# Mutating a minibinder against alkylhydroperoxidase

The target is alkylhydroperoxidase from Pseudomonadota: MTPRMTDHFKRIGSAFNGLVTFETELRKGPLDHALLHLIKLRASQINGCAFCIQMHVAEALKDGESHLRLHMVAAWRDSSLFTVRERAALAWTEALTTVAAAHPTDADWDDVSAVFTADELAFLTFAIGGINLWNRTQIAFAVAHGLDLPAERPHAA

The starting minibinder is: DEYEEFTVDLVEKVVDENPDADPEEIIKKLVEKVGDKASKFLLMLVLQYLYGDEDDIEKIYKFIIKL

The predicted pose of the binder on its target:
């Protein structure tokens, strides 16, 4: 709730302009937006970015995503609610979000490349990089996510 | 067809053309110009760019979440 810096995007000047263009160009890409919401939510959960979790949930819900599927993203391996394509994207997202712990294996690559075209896989990989960038900047500067705890609940009698 | 590309140049132009507009008015004008070419997340990042030092920036976040 007390950000460490609030003018960080202005301080990097035209680099921020480039990041905005990057995002608008990725949005035009070949990947469906429902898929992108899931992978962005998953990366944000792994990195612990409350701002990003809140926004990607809100955006997914606005586009018609179900609450149950959004809750299940954190446990996608154990859930039957995700398609083969979604599972491949989520696995690739996890591999590239935890890259400091272990690099993706050849098997990770074989799995994701069997499901996505070369263009789709390039867009997916850069979208994963993009959400990780935003997770890091929002966390680094302690950006508040803008919602407060609800009013105190009455005690049970 | 009639929607503009979402860029920082467009955003600054809208702000410059509307010096008396509050942040919610600026957001509405941006959405009118770009439609769905900007995600809610990207709009939020641009609002941090414009209004990140405002004490009440959380009101702006709440507005975009509901949009």
């Amino acid at each position: 709730m007390t950000p460490r810096m609030t003018d960080h995007f202005k301080r990097i000047g035209s680099a921020f302009n480039g990041l905005v263009t990057f995002e608008t160009e990725l949005r035009k890409g070949p990947l469906d937006h429902a898929l992108l919401h899931l992978i962005k939510l998953r990366a944000s959960q792994i990195n612990g970015c409350a701002f990003c979790i809140q926004m990607h949930v809100a955006e997914a819900l606005k586009d018609g995503e179900s609450h149950l599927r959004l809750h299940m993203v954190a446990a996608w391996r154990d859930s039957s609610l995700f398609t083969v394509r979604e599972r491949a994207a989520l696995a690739w997202t996890e591999a590239l979000t935890t890259v400091a712990a272990a690099h993706p294996t050849d098997a990770d690559w074989d799995d994701v490349s069997a499901v996505f075209t070369a263009d789709e896989l390039a867009f997916l990989t850069f979208a994963i990089g993009g959400i990780n960038l935003w997770n890091r900047t929002q966390i680094a500067f302690a950006v508040a996510h803008g919602l407060d705890l609800p009013a105190e609940r009455p005690h049970a009698a | 067809d009639e929607y503009e590309e979402f860029t920082v140049d467009l955003v600054e132009k809208v702000v410059d053309e509307n010096p008396d507009a509050d942040p919610e008015e600026i957001i509405k004008k941006l959405v009118e110009k770009v439609g769905d070419k900007a995600s809610k997340f990207l709009l939020m990042l641009v609002l941090q760019y414009l209004y990140g030092d405002e004490d009440d920036i959380e009101k702006i976040y709440k507005f975009i979440i509901k949009l």

All structures and binding outcomes here are computer predictions, not measurements.

## Round 1

What does the binder mutation E54L do? Predicted binding is essentially unchanged. Neither glutamate nor leucine at this loop position makes lasting contact with the target, and the starting design remains the parent sequence.

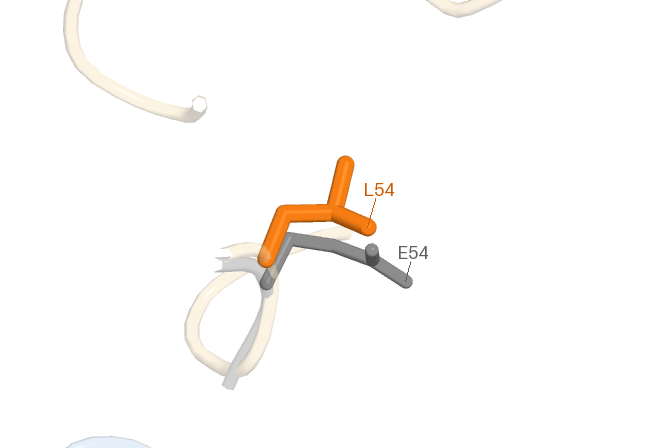
E54L, with the old side chain gray and the new one orange; target residues, otherwise blue, are too distant to appear. These views use one predicted model apiece and draw its polar contacts as dashes; the description keeps to bonds found in a majority of the models.

## Round 2

How does I65L in helix 4 fare? Expected affinity stays about the same. Leucine keeps isoleucine's contacts with target Q54 and M55 and adds L147, while binder Q48 loses its hydrogen bond to target Q138. I65 stays.

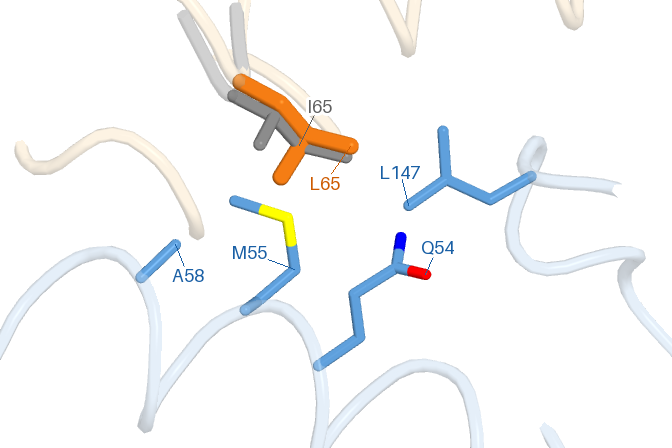
I65L beside target Q54, M55, A58 and L147.

## Round 3

What follows from F41L/L42V/Y49W in helix 3? The variant is predicted to bind worse and is dropped. L41 loses target C52, M55 and a backbone hydrogen bond to E59, V42 loses target V20, and W49 keeps tyrosine's partners. The smaller side chains probably leave space unfilled, though their effects are not separated.

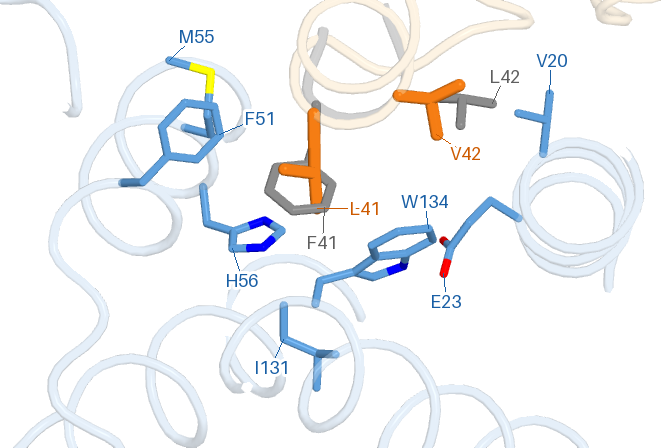
F41L and L42V among target V20, E23, F51, M55, H56 and W134.

## Round 4

Does reversing a helix 3 charge with K40E matter? Predicted binding hardly moves, so lysine stays. Glutamate forms a salt bridge with target K62 but sits near the negative target E59; attraction and repulsion may cancel.

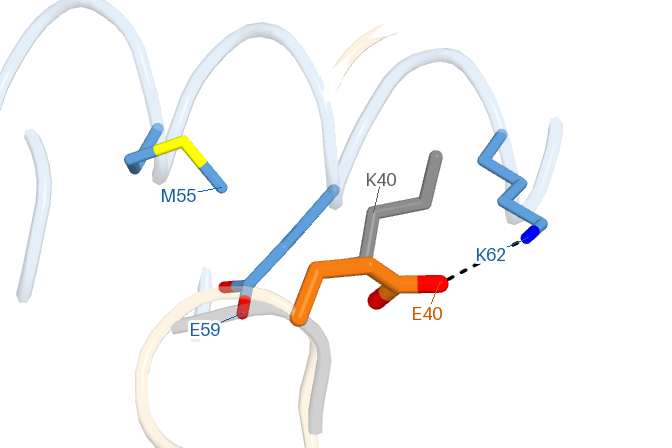
K40E near target M55, E59 and K62.

## Round 5

What happens with F41I? It is expected to hurt and is discarded. Phenylalanine nestles among target F51, C52, M55, H56 and W134, whereas isoleucine loses C52, W134 and the backbone hydrogen bond to target E59. This aromatic-rich pocket seems to suit a broad ring better than a short, branched chain.

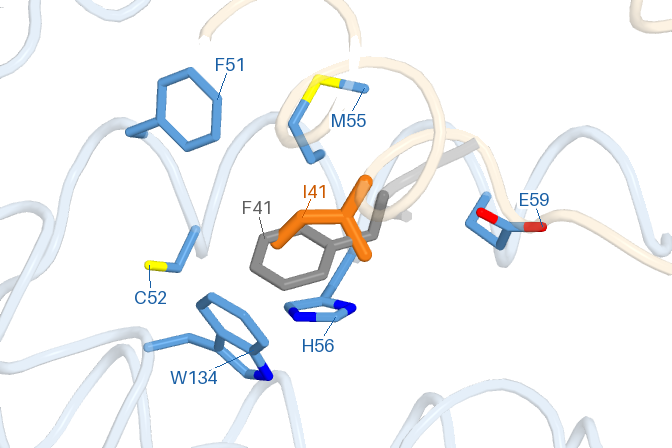
F41I among target F51, C52, M55, H56 and W134.

## Round 6

What does E58Q in helix 4 do? Expected affinity is similar, and the parent sequence stands. Glutamate rests against target G146; glutamine, whose amide can donate a hydrogen bond, bonds to that residue's backbone without evident benefit.

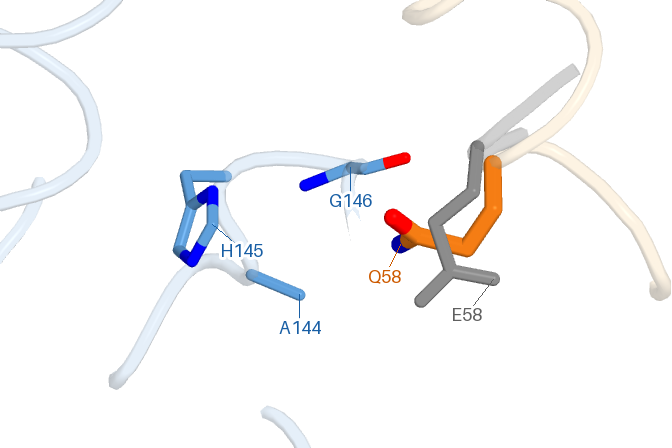
E58Q beside target A144, H145 and G146.

## Round 7

How does K40E/F41R/Q48H compare? Predicted binding is sharply reduced, and the set is rejected. R41 gains a salt bridge to target E23, but loses target F51, C52 and W134 and approaches the target's own positive K40. H48 trades target F51 and Q138 for T6 and H8. Since K40E alone is neutral, suspicion falls on the charge at the aromatic pocket, the change at 48, or both.

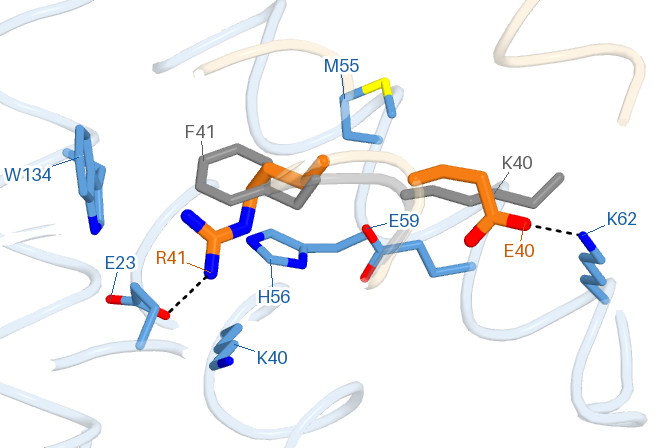
F41R and K40E with target E23, K40, M55, H56, E59 and K62.

## Round 8

What comes of K40L/L42M/M44S in helix 3? This combination is predicted to bind better and becomes the parent sequence. L40 adds target A58 to its contacts with E59 and K62. M42 still meets target V20 and E23, and S44 target F51 and M55. Elsewhere, binder I65 shifts from target M55 to A58.

Leucine may help by adding nonpolar packing and removing a positive charge beside target K62, but no single mutation can be credited.

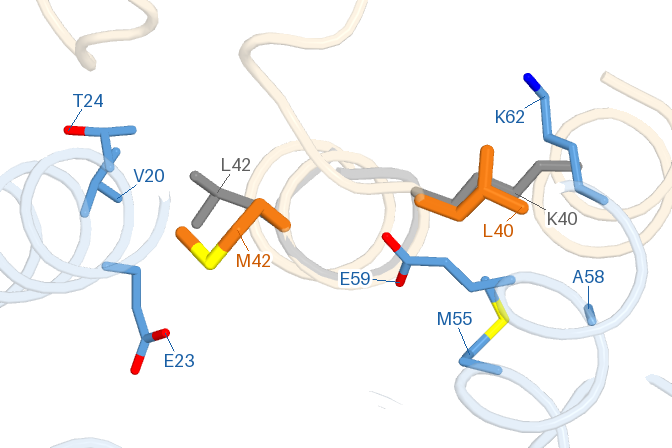
K40L and L42M with target V20, E23, A58, E59 and K62.

## Round 9

Does the loop mutation D53S make a difference? Predicted binding stays level, so D53 remains. Both side chains hydrogen-bond to target T6, suggesting that this contact needs no charge.

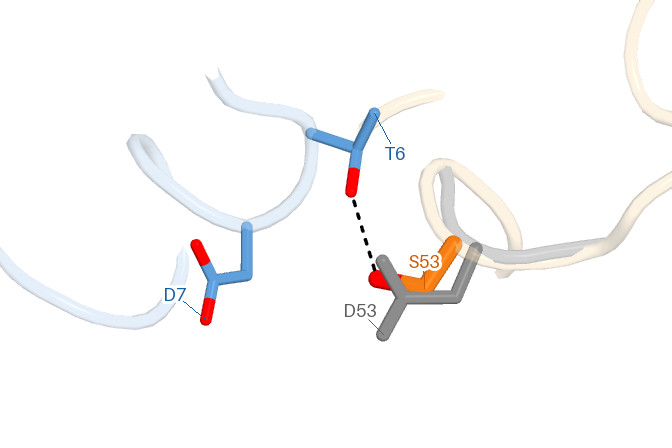
D53S beside target T6 and D7.

## Round 10

What is the effect of Q48S in helix 3? It is expected to reduce affinity and is not kept. Glutamine lies against target F9 and hydrogen-bonds to Q138. Serine only grazes F9 and loses the bond, so it is probably too short despite being polar.

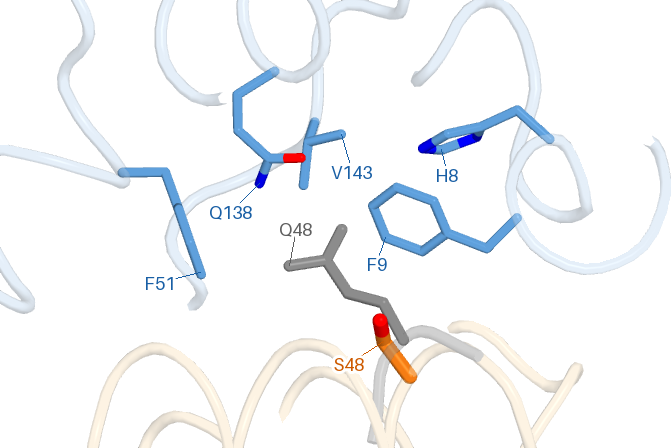
Q48S with target F9, F51 and Q138.

## Round 11

Where does F6L/F41L/L67R lead? Predicted binding is reduced, and the parent sequence stands. In the loops, L6 exchanges packing against target V20 and T24 for a backbone hydrogen bond to T24, while R67, like leucine, only brushes target K62. L41 loses target C52 and the backbone bond to E59. Removing either aromatic ring could account for the decline.

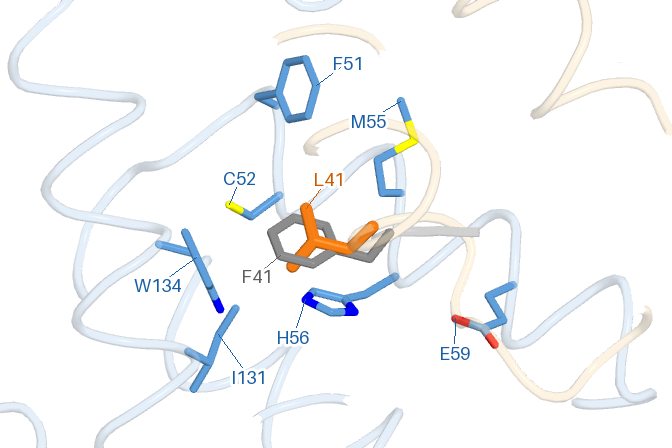
F41L among target F51, C52, M55, H56 and W134.

## Round 12

How does K59E in helix 4 turn out? Expected affinity changes little, and the mutation is left behind. Neither side chain steadily engages the target, so this charge probably matters little to the interface.

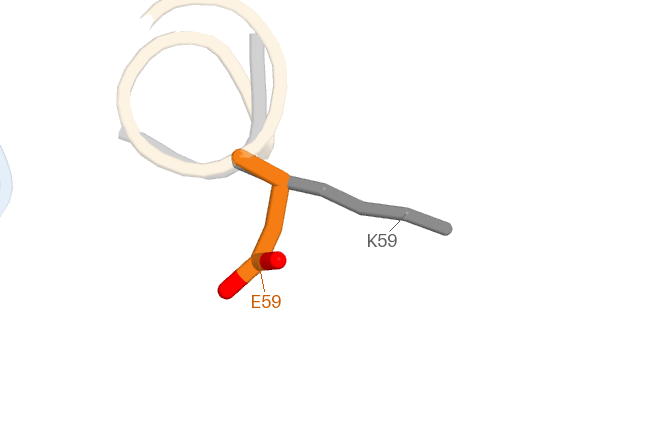
K59E, with no target residue near enough to show.

## Round 13

What about I60A, also in helix 4? It is expected to help and joins the parent sequence. Neither residue has a stable target contact, so direct contacts do not explain the gain. Binder Y61 and I65 now reach target M55, although binder V46 loses target F16 and I65 loses target Q54. A smaller side chain may let the helix settle differently.

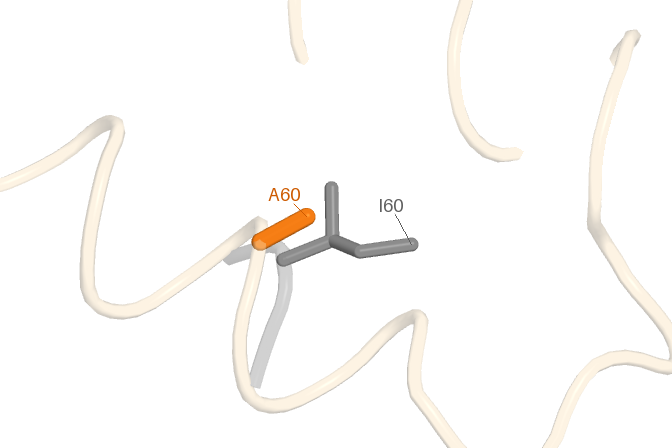
I60A, with no target residue within drawing range.

## Round 14

Does K62R in helix 4 alter anything? Predicted binding is about the same, so lysine is retained. Arginine preserves the contact with target L147 and adds a hydrogen bond to the backbone of target G146, perhaps only replacing one made by water.

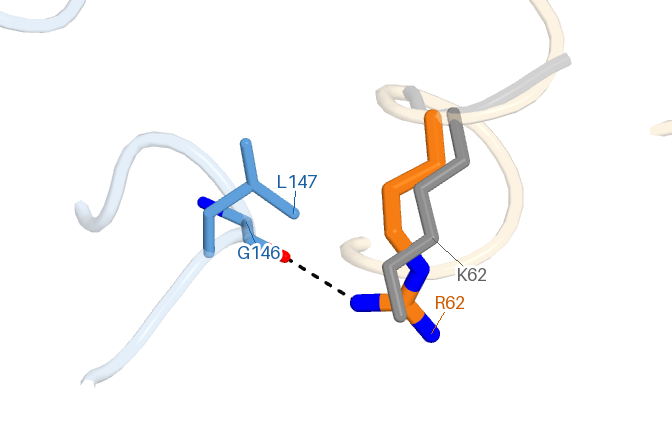
K62R beside target G146 and L147.

## Round 15

What does Y49K/G52T/I65L bring? The set is expected to hurt and is discarded. K49 keeps target F9, K10 and F16 and hydrogen-bonds to N17, loop residue T52 meets target T6 and D7, and L65 trades target A58 for Q54 and L147. Binder Q48 loses its bond to target Q138.

I65L alone is neutral in round 2, despite losing that same bond. Lysine may suit its aromatic and positive neighbours less well than tyrosine, or the loop may need glycine's flexibility.

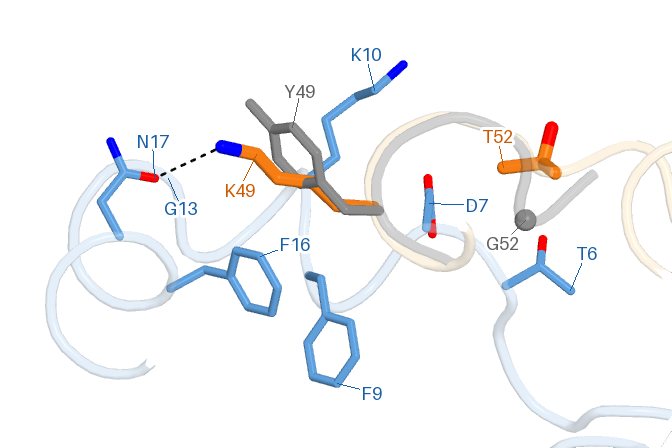
Y49K and G52T with target T6, D7, F9, K10, F16 and N17.

## Round 16

How does E58Q behave in the current parent sequence? Again, predicted binding is practically unchanged, and E58 stays. Glutamine removes a negative charge near target D148 and bonds to the backbone of target G146, apparently with little net effect.

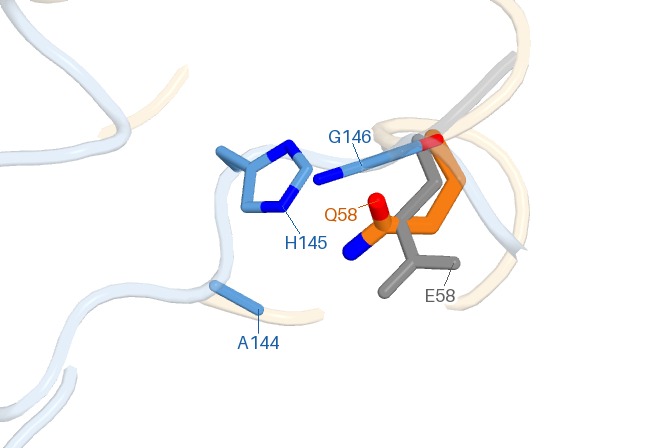
E58Q near target A144, H145 and G146.

## Round 17

And what does F41I do in this background? Once more it is predicted to bind worse and is rejected. Isoleucine holds target M55 and H56 but loses F51, C52 and W134, supporting the idea that the ring fills this pocket better.

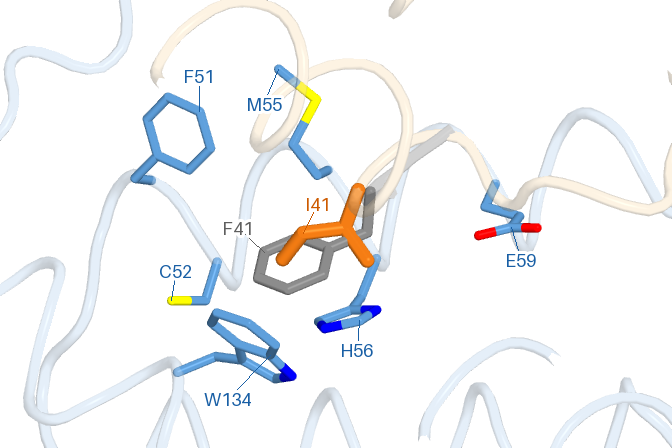
F41I with target F51, C52, M55, H56 and W134.

## Round 18

What results from Q48I/E58R/K62F? Expected affinity is about equal, and the parent sequence stays. I48 gives up the hydrogen bond to target Q138 but keeps F9 and adds F51 and V143. R58 and F62 still touch target G146 and L147, respectively. Nonpolar packing may offset the lost bond, although Q48I is not tested alone.

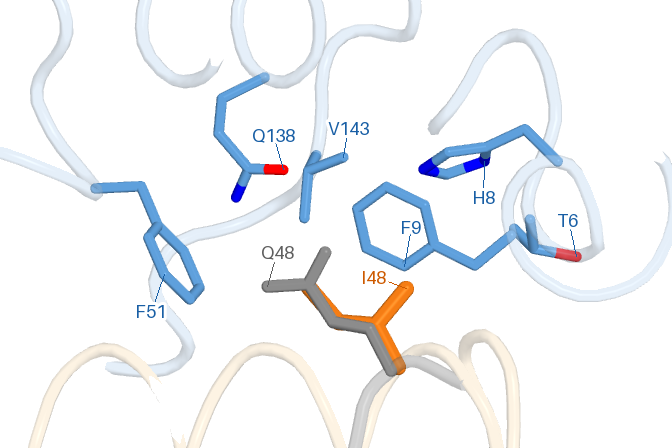
Q48I with target F9, F51, Q138 and V143.

## The resulting design

The best design carries K40L/L42M/M44S/I60A and is predicted to bind far better than the start, with a confidently modelled interface.

Its sequence is: DEYEEFTVDLVEKVVDENPDADPEEIIKKLVEKVGDKASLFMLSLVLQYLYGDEDDIEKAYKFIIKL

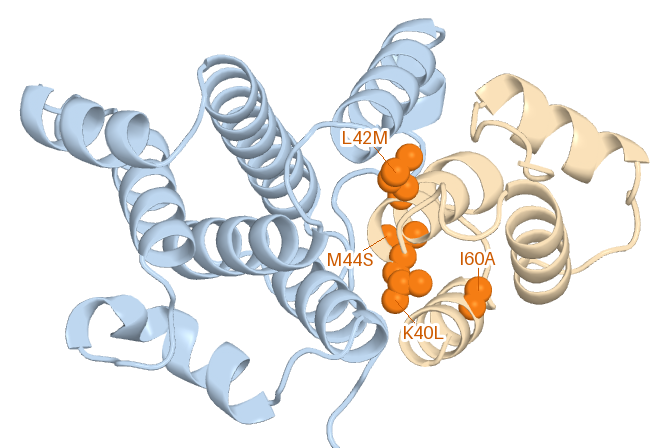
The final complex, with the target pale blue, the binder pale orange and side chains that differ from the start as orange spheres.

## What this target wants

The predictions favor an interface carried by binder helix 3, with phenylalanine at 41 filling the pocket of target F51, C52, M55, H56 and W134. Position 48 appears to need enough bulk to reach target F9, backed by a hydrogen bond to Q138 or possibly extra nonpolar packing. Binder L45 and Y49 cover target F9 and F16, and binder F6 covers target V20 and T24. L45 is untested, however, and support for rings at 6 and 49 comes only from combined mutations.

Binder L40, M42 and S44 are favored as a group, as is a small alanine at 60, with Y61 and I65 lying against target M55.

The predictions argue against aliphatic or charged replacements for binder F41 and against a short serine at 48. They show little reward for extra hydrogen bonds to target G146 or for changing only the charge at binder positions 53, 54, 58 or 59.